Q: The target is a LuxR family transcriptional regulator from Actinomycetes: MGPDARLDRLTDRESAVLALVAAGRSNPAIARELHVSLSAVEKHVNAIFQKLELQPGPDTHRRVAASVAYLRDRP

The starting antibody Fv, numbered sequentially along its heavy chain (HC) and light chain (LC), is: VH: EVQLVQSGAEVKKPGESLKISCKGSGYNFTAHRIGWVRQMPGKGLEWMGIIHPIDSRIRYSPSFQGQVTISADKSITTAYLQWSSLKASDTAMYYCARTIDHSGFAYWGQGTLVTVSS VL: DIVMTQTPLSSPVTLGQPASISCRSSQSLLDTDGKNFLSWLQQRPGQPPRLLIYDASKRFSGVPDRFSGSGAGTDFTLKISRVEAEDVGVYYCMQGRQYPYTFGGGTKVEIK

In silico complex, binder last:
Amino acid sequence: MGPDARLDRLTDRESAVLALVAAGRSNPAIARELHVSLSAVEKHVNAIFQKLELQPGPDTHRRVAASVAYLRDRP
Amino acid sequence: EVQLVQSGAEVKKPGESLKISCKGSGYNFTAHRIGWVRQMPGKGLEWMGIIHPIDSRIRYSPSFQGQVTISADKSITTAYLQWSSLKASDTAMYYCARTIDHSGFAYWGQGTLVTVSS
Amino acid sequence: DIVMTQTPLSSPVTLGQPASISCRSSQSLLDTDGKNFLSWLQQRPGQPPRLLIYDASKRFSGVPDRFSGSGAGTDFTLKISRVEAEDVGVYYCMQGRQYPYTFGGGTKVEIK
Repeated sequence: MGPDARLDRLTDRESAVLALVAAGRSNPAIARELHVSLSAVEKHVNAIFQKLELQPGPDTHRRVAASVAYLRDRP
Repeated sequence: EVQLVQSGAEVKKPGESLKISCKGSGYNFTAHRIGWVRQMPGKGLEWMGIIHPIDSRIRYSPSFQGQVTISADKSITTAYLQWSSLKASDTAMYYCARTIDHSGFAYWGQGTLVTVSS
Repeated sequence: DIVMTQTPLSSPVTLGQPASISCRSSQSLLDTDGKNFLSWLQQRPGQPPRLLIYDASKRFSGVPDRFSGSGAGTDFTLKISRVEAEDVGVYYCMQGRQYPYTFGGGTKVEIK
């Protein structure tokens, strides 16, 4: 499955969180902007990593990889 | 309560431009996608495209790509549908609708009737 | 594009009797999360569409329990257990599995 297809399948909230992650916002800042708890943002970020098939590991930074995937997406 | 309120009916001539609006209230406007749906007189529903207001990312139906512009202004919680040059075949009812993720459109505007005739 | 085919095109029904509407998709609407991205809309005469069923079988808030959805994959059904006068209108299925989202052609339900 290509990067565009994975991004297109995020929930509305997950897509909003990813947009703010890619804009460089911290999880507390995202929580304030979306009017949700910090723990909810953390859960959404983890769901994003799973849906984008980004595995934890010493050779990758998942938040950066998710941001790059988002920024390269072309409608 | 979630509400989508659309701008009023329009009567236009071919070649004129038009921008219609959809104002959302009762929810976090930037956190949910808004789609546009056309219904030609006596016909079914056609999905035109969708926008995510937090970043203005858009997906168009191939049938409408290049024919309309979808946009949003999150400061006034409003989405827009725009034509640069209307055709008589653009005569239709236009709805905005807010998603329940990819599972459907849970909330619908009242519709904007656009009539294009010479 | 995913083609959505509805049958019948018209369903005249005696008041108080059941109605059943079929929707078939050209590709599976099942996602890796186990959800079928299929919804049912009702459009009463002169009104905007209204969501009835999402995720194939989940009734939206405020929708009477005489409406039920079933099916999975490519074959889906909307049932109205006892048709009332207010159920007159056109019913559409819609898929949200992939862009572009697509609708079925509609089924007109009317009282005979």

A: All structures and binding effects discussed here are predicted by computation, not measured.

Q: What does changing HC aspartate 55 to serine and HC histidine 102 to tyrosine do to binding?

A: It is predicted to impair binding. HC Asp55 originally rests against target Ala19 and Tyr70, hydrogen-bonding to the latter, while HC His102 lies against target Arg9 and bonds to the backbone on either side. The variant cannot be placed reliably, so neither substitution can be singled out.

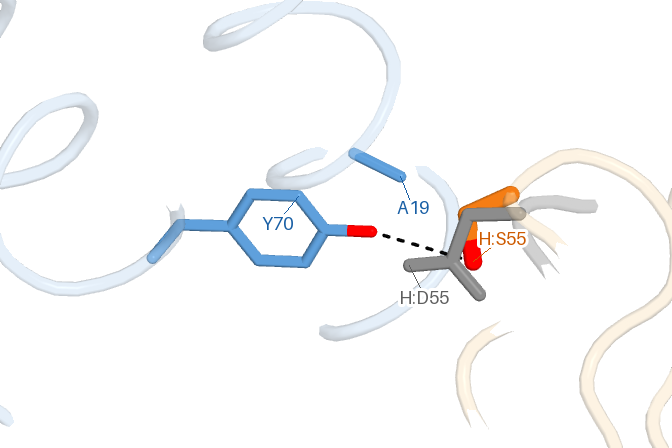
HC aspartate 55 to serine, with the old side chain gray, the new one orange, and target Ala19 and Tyr70 blue. Throughout, dashed lines are the polar contacts of just the one model drawn; a bond that most other predictions lack is treated as absent in the text.

Q: Which way do HC arginine 33 to glutamine and HC arginine 57 to asparagine move binding?

A: Downward, in the prediction. HC Arg33 forms a salt bridge with target Asp12, and HC Arg57 with target Asp73. Shorter, neutral amides cannot reproduce that pairing, which may matter, though their own contacts are uncertain.

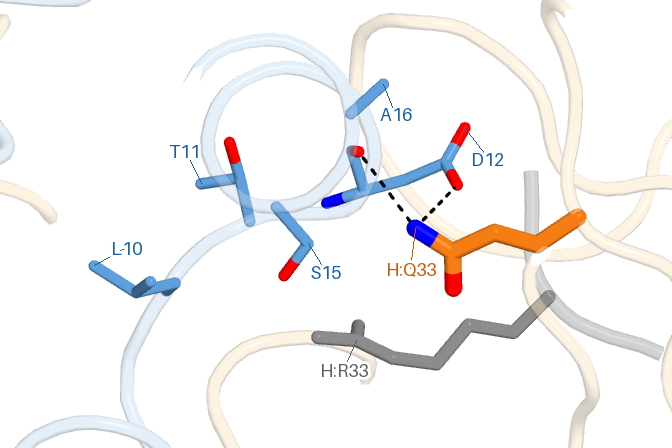
HC arginine 33 to glutamine beside target Leu10, Asp12 and Ser15.

Q: Do HC arginine 59 to glycine and LC arginine 97 to histidine make it bind better?

A: No, it is expected to bind far worse, and no dependable bound structure emerges. LC Arg97 sits near the like charge of target Arg9, while HC Arg59 pairs with target Asp8 and Asp73. Glycine forfeits those salt bridges, plausibly part of the cost.

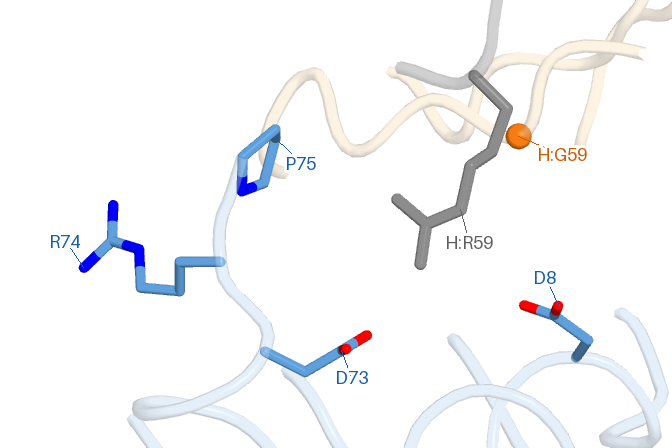
HC arginine 59 to glycine near target Asp8 and Asp73.

Q: Does LC phenylalanine 37 to leucine reduce the hold on the target?

A: No, the predicted hold becomes firmer, making this the running best. The phenylalanine has no lasting target contact, and leucine only grazes target Arg9. Elsewhere, the HC Asp55 backbone gains a hydrogen bond to target Arg74, and HC Arg57 settles against target Leu7. The smaller hydrophobic side chain may help indirectly, by letting nearby loops adjust.

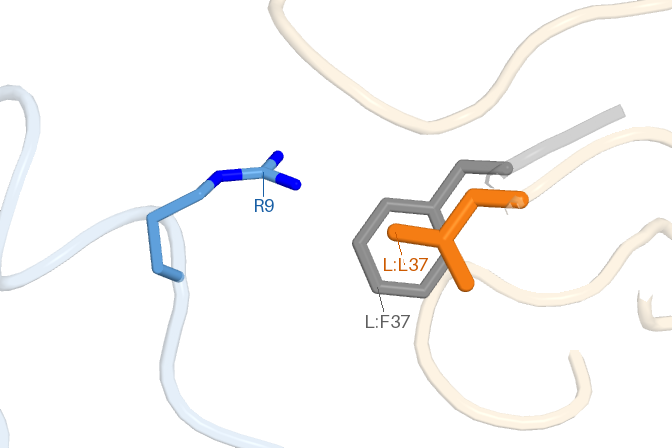
LC phenylalanine 37 to leucine beside target Arg9.

Q: How do HC arginine 57 to tyrosine and HC aspartate 101 to histidine change engagement?

A: They greatly weaken modelled engagement. In the running best, HC Arg57 forms salt bridges with target Asp8 and Asp73, while HC Asp101 touches target Thr11 and hydrogen-bonds to the target's Asp12 backbone. Rings may suit these polar contacts poorly, but the variant's placement is unreliable.

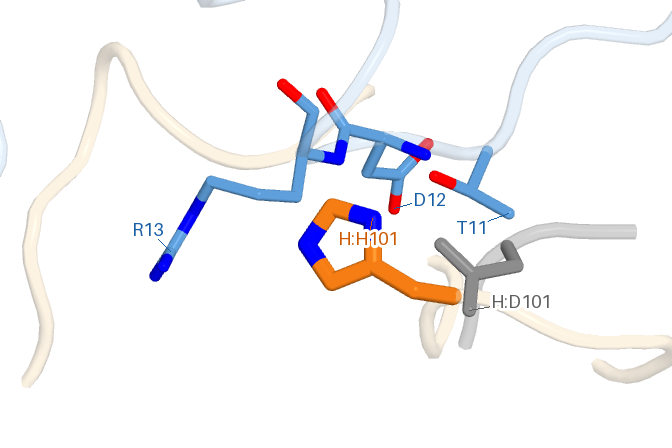
HC aspartate 101 to histidine, laid onto the earlier design's pose, near target Thr11, Asp12 and Arg13.

Q: Could HC aspartate 101 to proline with LC arginine 97 to tyrosine weaken the interaction?

A: Yes, the prediction is weaker. LC Tyr97 lies against target Arg9 and hydrogen-bonds to it, but HC Pro101 merely brushes target Thr11. With neither a carboxylate nor a backbone NH, it loses the hydrogen bonds to target Asp12. The antibody also shifts, breaking the bonds from HC Arg57 and HC His102 to target Asp8.

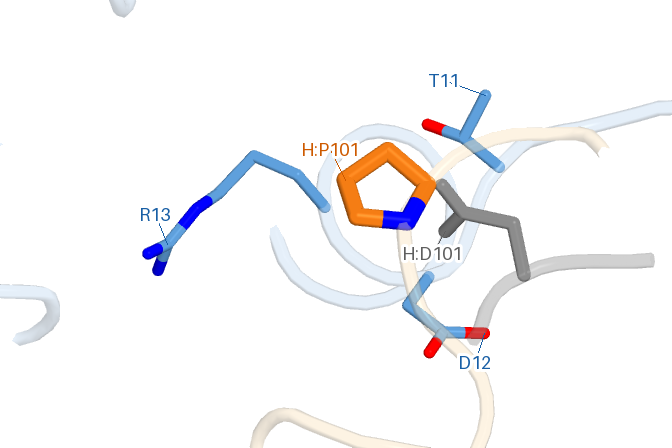
HC aspartate 101 to proline beside target Thr11, Asp12 and Arg13.

Q: Explain what HC alanine 31 to arginine and LC glutamine 98 to tyrosine do.

A: They severely impair predicted binding. HC Ala31 only skims target Asp12, as LC Gln98 does target Arg9. Such faint contacts don't explain the drop, and the variant has no trustworthy structure to consult.

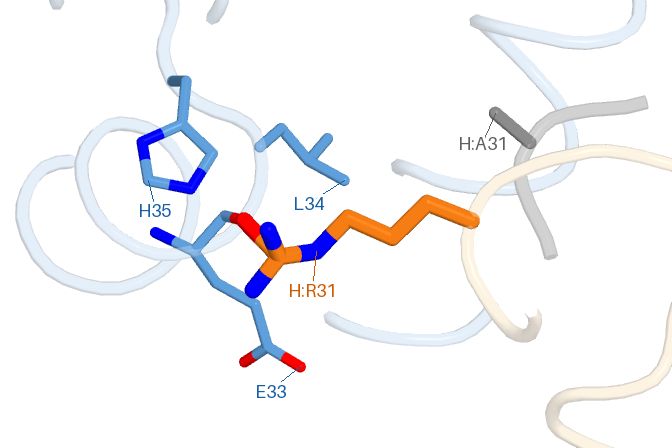
HC alanine 31 to arginine near target Glu33, Leu34 and His35.

Q: In what direction, if any, does HC arginine 33 to lysine move binding?

A: The computed direction is downward. Lysine keeps the charge but loses the salt bridge to target Asp12, instead touching that residue, bonding to it through the binder's backbone and hydrogen-bonding to target Ser15. HC Arg57 also trades target Leu7 and Asp8 for Tyr70 and the Asp73 backbone, so the cost may lie in the wider rearrangement.

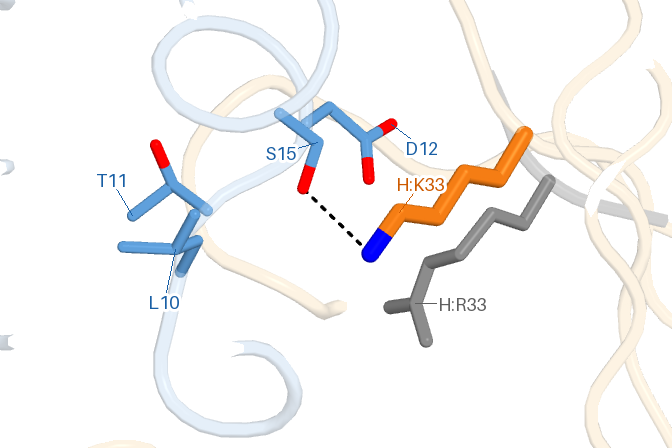
HC arginine 33 to lysine beside target Asp12 and Ser15.

Q: Does LC leucine 37 to glutamate improve binding?

A: No, it is predicted to bind worse. Glutamate could in principle pair with target Arg9, yet it loses even leucine's light touch there. LC Asp31 makes that salt bridge instead, and the HC Asp101 backbone loses its bond to target Asp12. Position 37 seems to prefer a modest hydrophobic side chain to a ring or an acid.

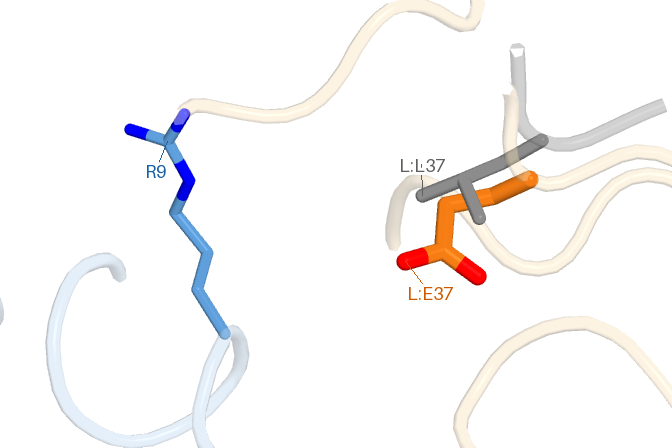
LC leucine 37 to glutamate near target Arg9.

Q: Do LC arginine 97 to proline and LC tyrosine 101 to methionine loosen the hold?

A: Yes, the modelled hold is much reduced. LC Pro97 loses arginine's backbone hydrogen bond to target Arg9 and scarcely reaches target Asp8. Neither residue at LC 101 makes persistent contact. HC Arg33 gains hydrogen bonds, but those from HC Asp101 to target Asp12 and HC His102 to target Asp8 disappear, suggesting a disturbance that spreads between chains.

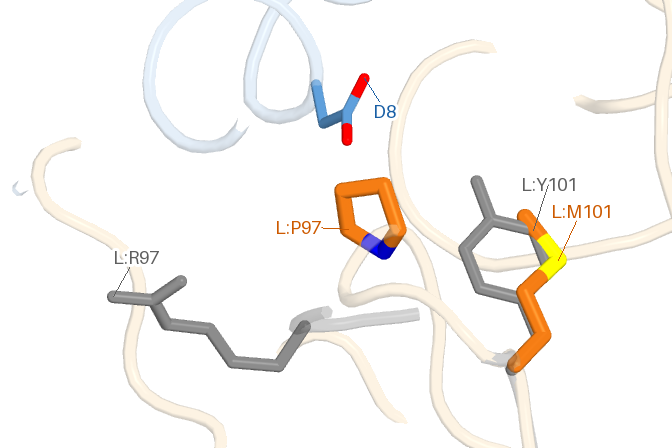
LC arginine 97 to proline and LC tyrosine 101 to methionine with target Asp8, the old binder laid onto the new pose.

Q: How does HC arginine 57 to tyrosine alone change engagement?

A: It weakens predicted engagement. Tyrosine still reaches target Asp8 and Asp73, but with hydrogen bonds in place of salt bridges, and HC Arg59 loses its own bridge to target Asp73. This acidic patch appears to favor a positive charge over a neutral donor.

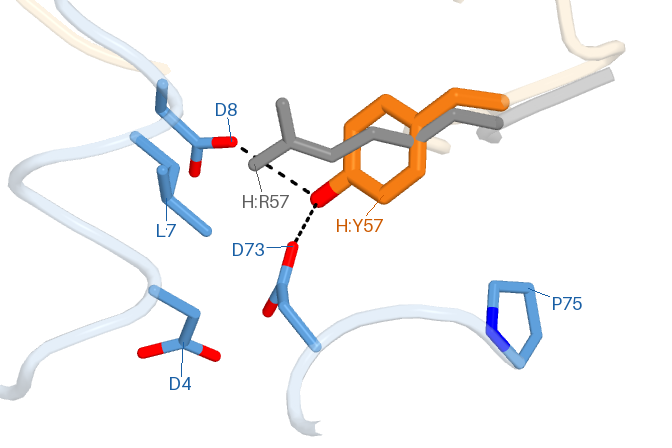
HC arginine 57 to tyrosine near target Leu7, Asp8 and Asp73.

Q: Could LC tyrosine 99 to phenylalanine and LC tyrosine 101 to glutamate weaken the interaction?

A: Yes, they are expected to. The antibody sits differently, with LC 99 exchanging its packing against target Asp8 for a hydrogen bond between their backbones. LC 101, previously without stable contact, now brings a negative charge near target Asp12, so repulsion may contribute.

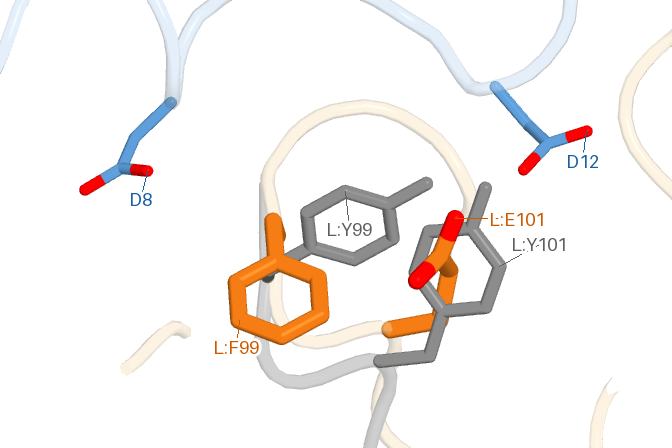
LC tyrosine 99 to phenylalanine and LC tyrosine 101 to glutamate with target Asp8 and Asp12, the old binder laid onto the new pose.

Q: What do LC glycine 96 to leucine and LC arginine 97 to glutamate do to binding?

A: They sharply impair computed binding. Both original residues hydrogen-bond to target Arg9 through their backbones. Glutamate offers a complementary charge, but replacing glycine may crowd or reshape the loop. That remains conjecture, since the variant finds no convincing position on the target.

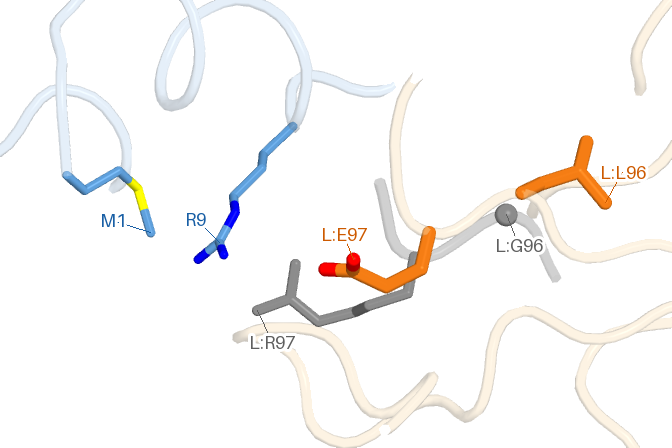
LC glycine 96 to leucine and LC arginine 97 to glutamate near target Met1 and Arg9.

Q: Which way does LC arginine 97 to leucine move binding?

A: Downward, by prediction. Leucine removes the like charge beside target Arg9 and nestles against it, but the backbone hydrogen bond there goes, as do those from HC Asp101 to target Asp12. Arginine may support a loop arrangement worth more than the repulsion costs.

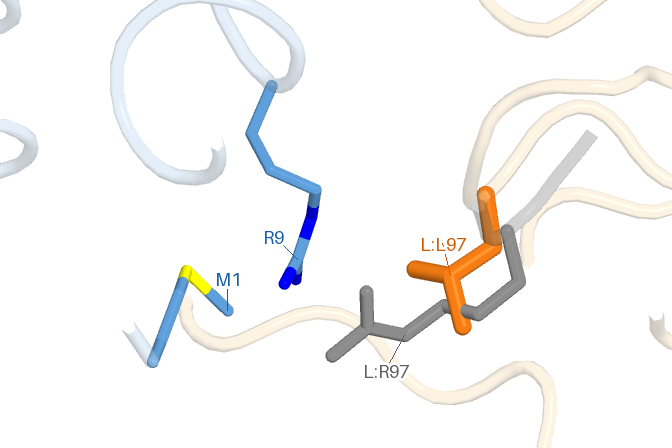
LC arginine 97 to leucine beside target Met1 and Arg9.

Q: Does HC histidine 102 to tryptophan make it bind better?

A: No, modelled binding is worse. Tryptophan keeps the bonds to the target backbone at Asp8 and Leu10 and extends its packing from target Arg9 to Leu10 and Thr11. However, HC Arg57 leaves target Leu7, the HC Asp101 backbone releases target Asp12, and LC Asp33 loses a salt bridge to target Lys51. The larger ring may fit at other residues' expense.

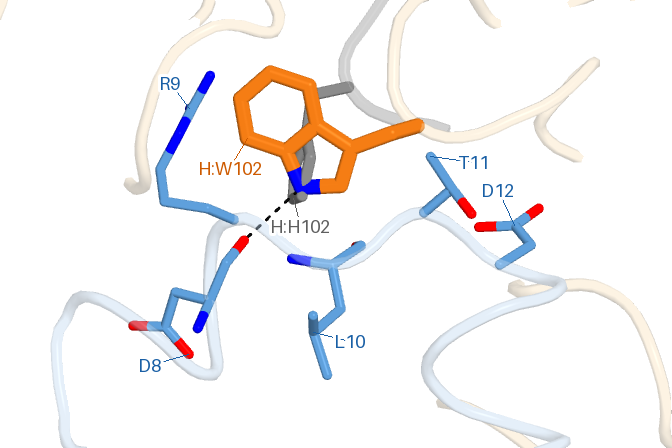
HC histidine 102 to tryptophan along target Asp8 through Asp12.

Q: Do HC isoleucine 54 to leucine and HC isoleucine 100 to leucine reduce the hold?

A: No, the computed hold is firmer, and both join LC Leu37 in the running best. HC Leu54 keeps target Ala16 but loses target Leu20, and HC Leu100 gives up a glancing contact with target Asp12. Other contacts also lapse, so the interface doesn't explain the gain, and neither substitution can take individual credit.

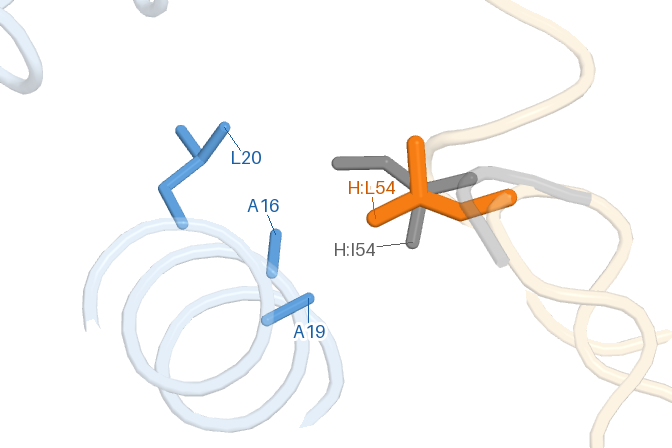
HC isoleucine 54 to leucine near target Ala16, Ala19 and Leu20.

Q: How do HC alanine 31 to methionine and HC arginine 33 to histidine change engagement?

A: They strengthen predicted engagement, so this step becomes the running best. Where alanine hardly meets target Asp12, the longer methionine lies against target Arg13 and Leu34. Histidine replaces arginine's salt bridge to target Asp12 with a hydrogen bond and lets go of target Ser15. HC His32 and HC His52 also gain bonds to target Asp12, and HC Leu54 reaches target Leu20. Either the added packing or the histidine cluster could be responsible, or both.

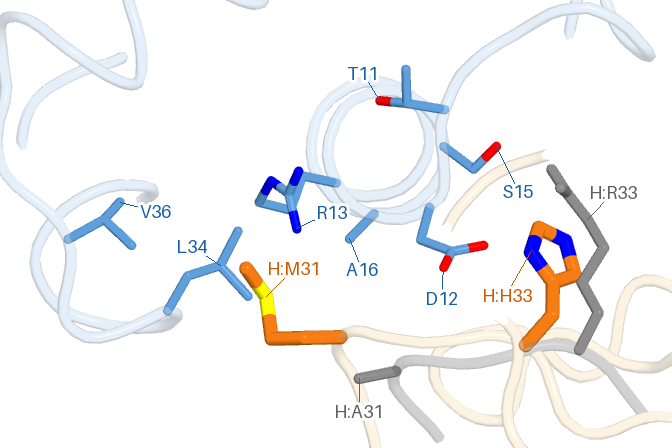
HC alanine 31 to methionine and HC arginine 33 to histidine near target Asp12, Arg13, Ser15 and Leu34.

Q: Could HC aspartate 55 to proline and HC leucine 100 to isoleucine weaken the interaction?

A: Yes, the predicted weakening is large. HC Asp55 hydrogen-bonds to target Tyr70 and holds target Arg74 by a salt bridge and a backbone bond, whereas proline only leans on target Tyr70. HC 100 loses a faint touch on target Asp12, HC His52 loses target Asp12 and Ala16 contacts, and HC Met31 moves from target Leu34 to Ala16. Proline seems the likelier cause, though this step doesn't isolate it.

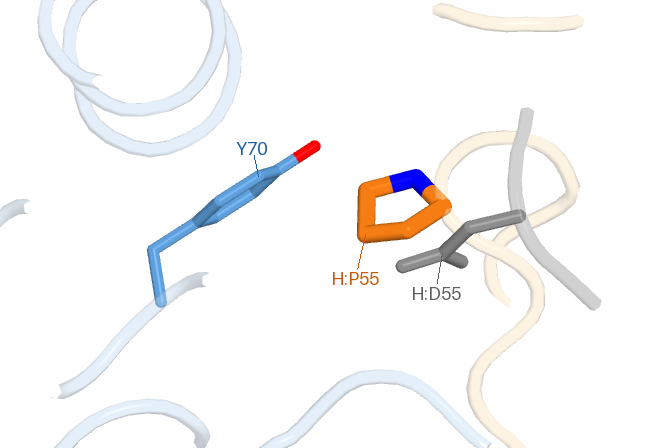
HC aspartate 55 to proline beside target Tyr70, the old binder laid onto the new pose.

Q: Which design is best overall?

A: It carries LC Leu37 with HC Met31, His33, Leu54 and Leu100, and is predicted to bind far better than the start: VH: EVQLVQSGAEVKKPGESLKISCKGSGYNFTMHHIGWVRQMPGKGLEWMGIIHPLDSRIRYSPSFQGQVTISADKSITTAYLQWSSLKASDTAMYYCARTLDHSGFAYWGQGTLVTVSS VL: DIVMTQTPLSSPVTLGQPASISCRSSQSLLDTDGKNLLSWLQQRPGQPPRLLIYDASKRFSGVPDRFSGSGAGTDFTLKISRVEAEDVGVYYCMQGRQYPYTFGGGTKVEIK

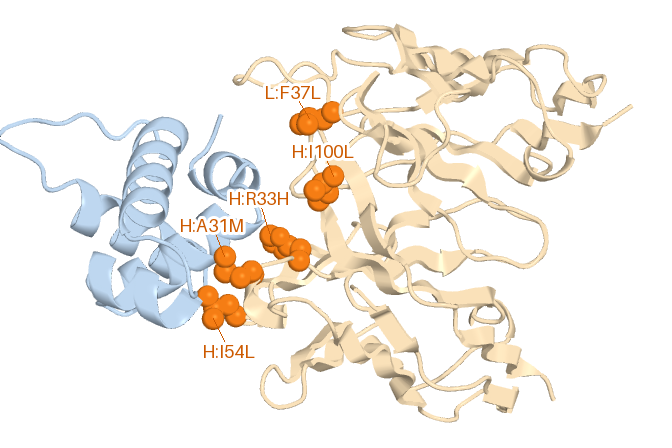
The final complex, with the target pale blue, the binder pale orange and the substituted side chains as orange spheres.

Q: What does this target want from a binder?

A: The predictions favor arginines at HC 57 and 59 facing target Asp8 and Asp73, and aspartate at HC 55 for target Tyr70 and Arg74. Around target Asp12 they favor hydrogen-bonding partners: HC His32, His33, His52, Thr99 and Asp101. Hydrophobic HC Met31 and Leu54 cover target Leu34, Ala16 and Leu20, although each arrives paired with another substitution. Near target Arg9, they favor compact HC His102, the backbone bonds of LC Gly96 and Arg97, and leucine at LC 37.

They disfavor neutralizing HC 57 or 59, enlarging HC 102, putting acids at LC 37 or 101, and placing proline in the contact loops, though several of these warnings rest on paired substitutions. Like charges alone are poor grounds for a change: every variant replacing HC Asp101 or LC Arg97 is predicted to bind worse.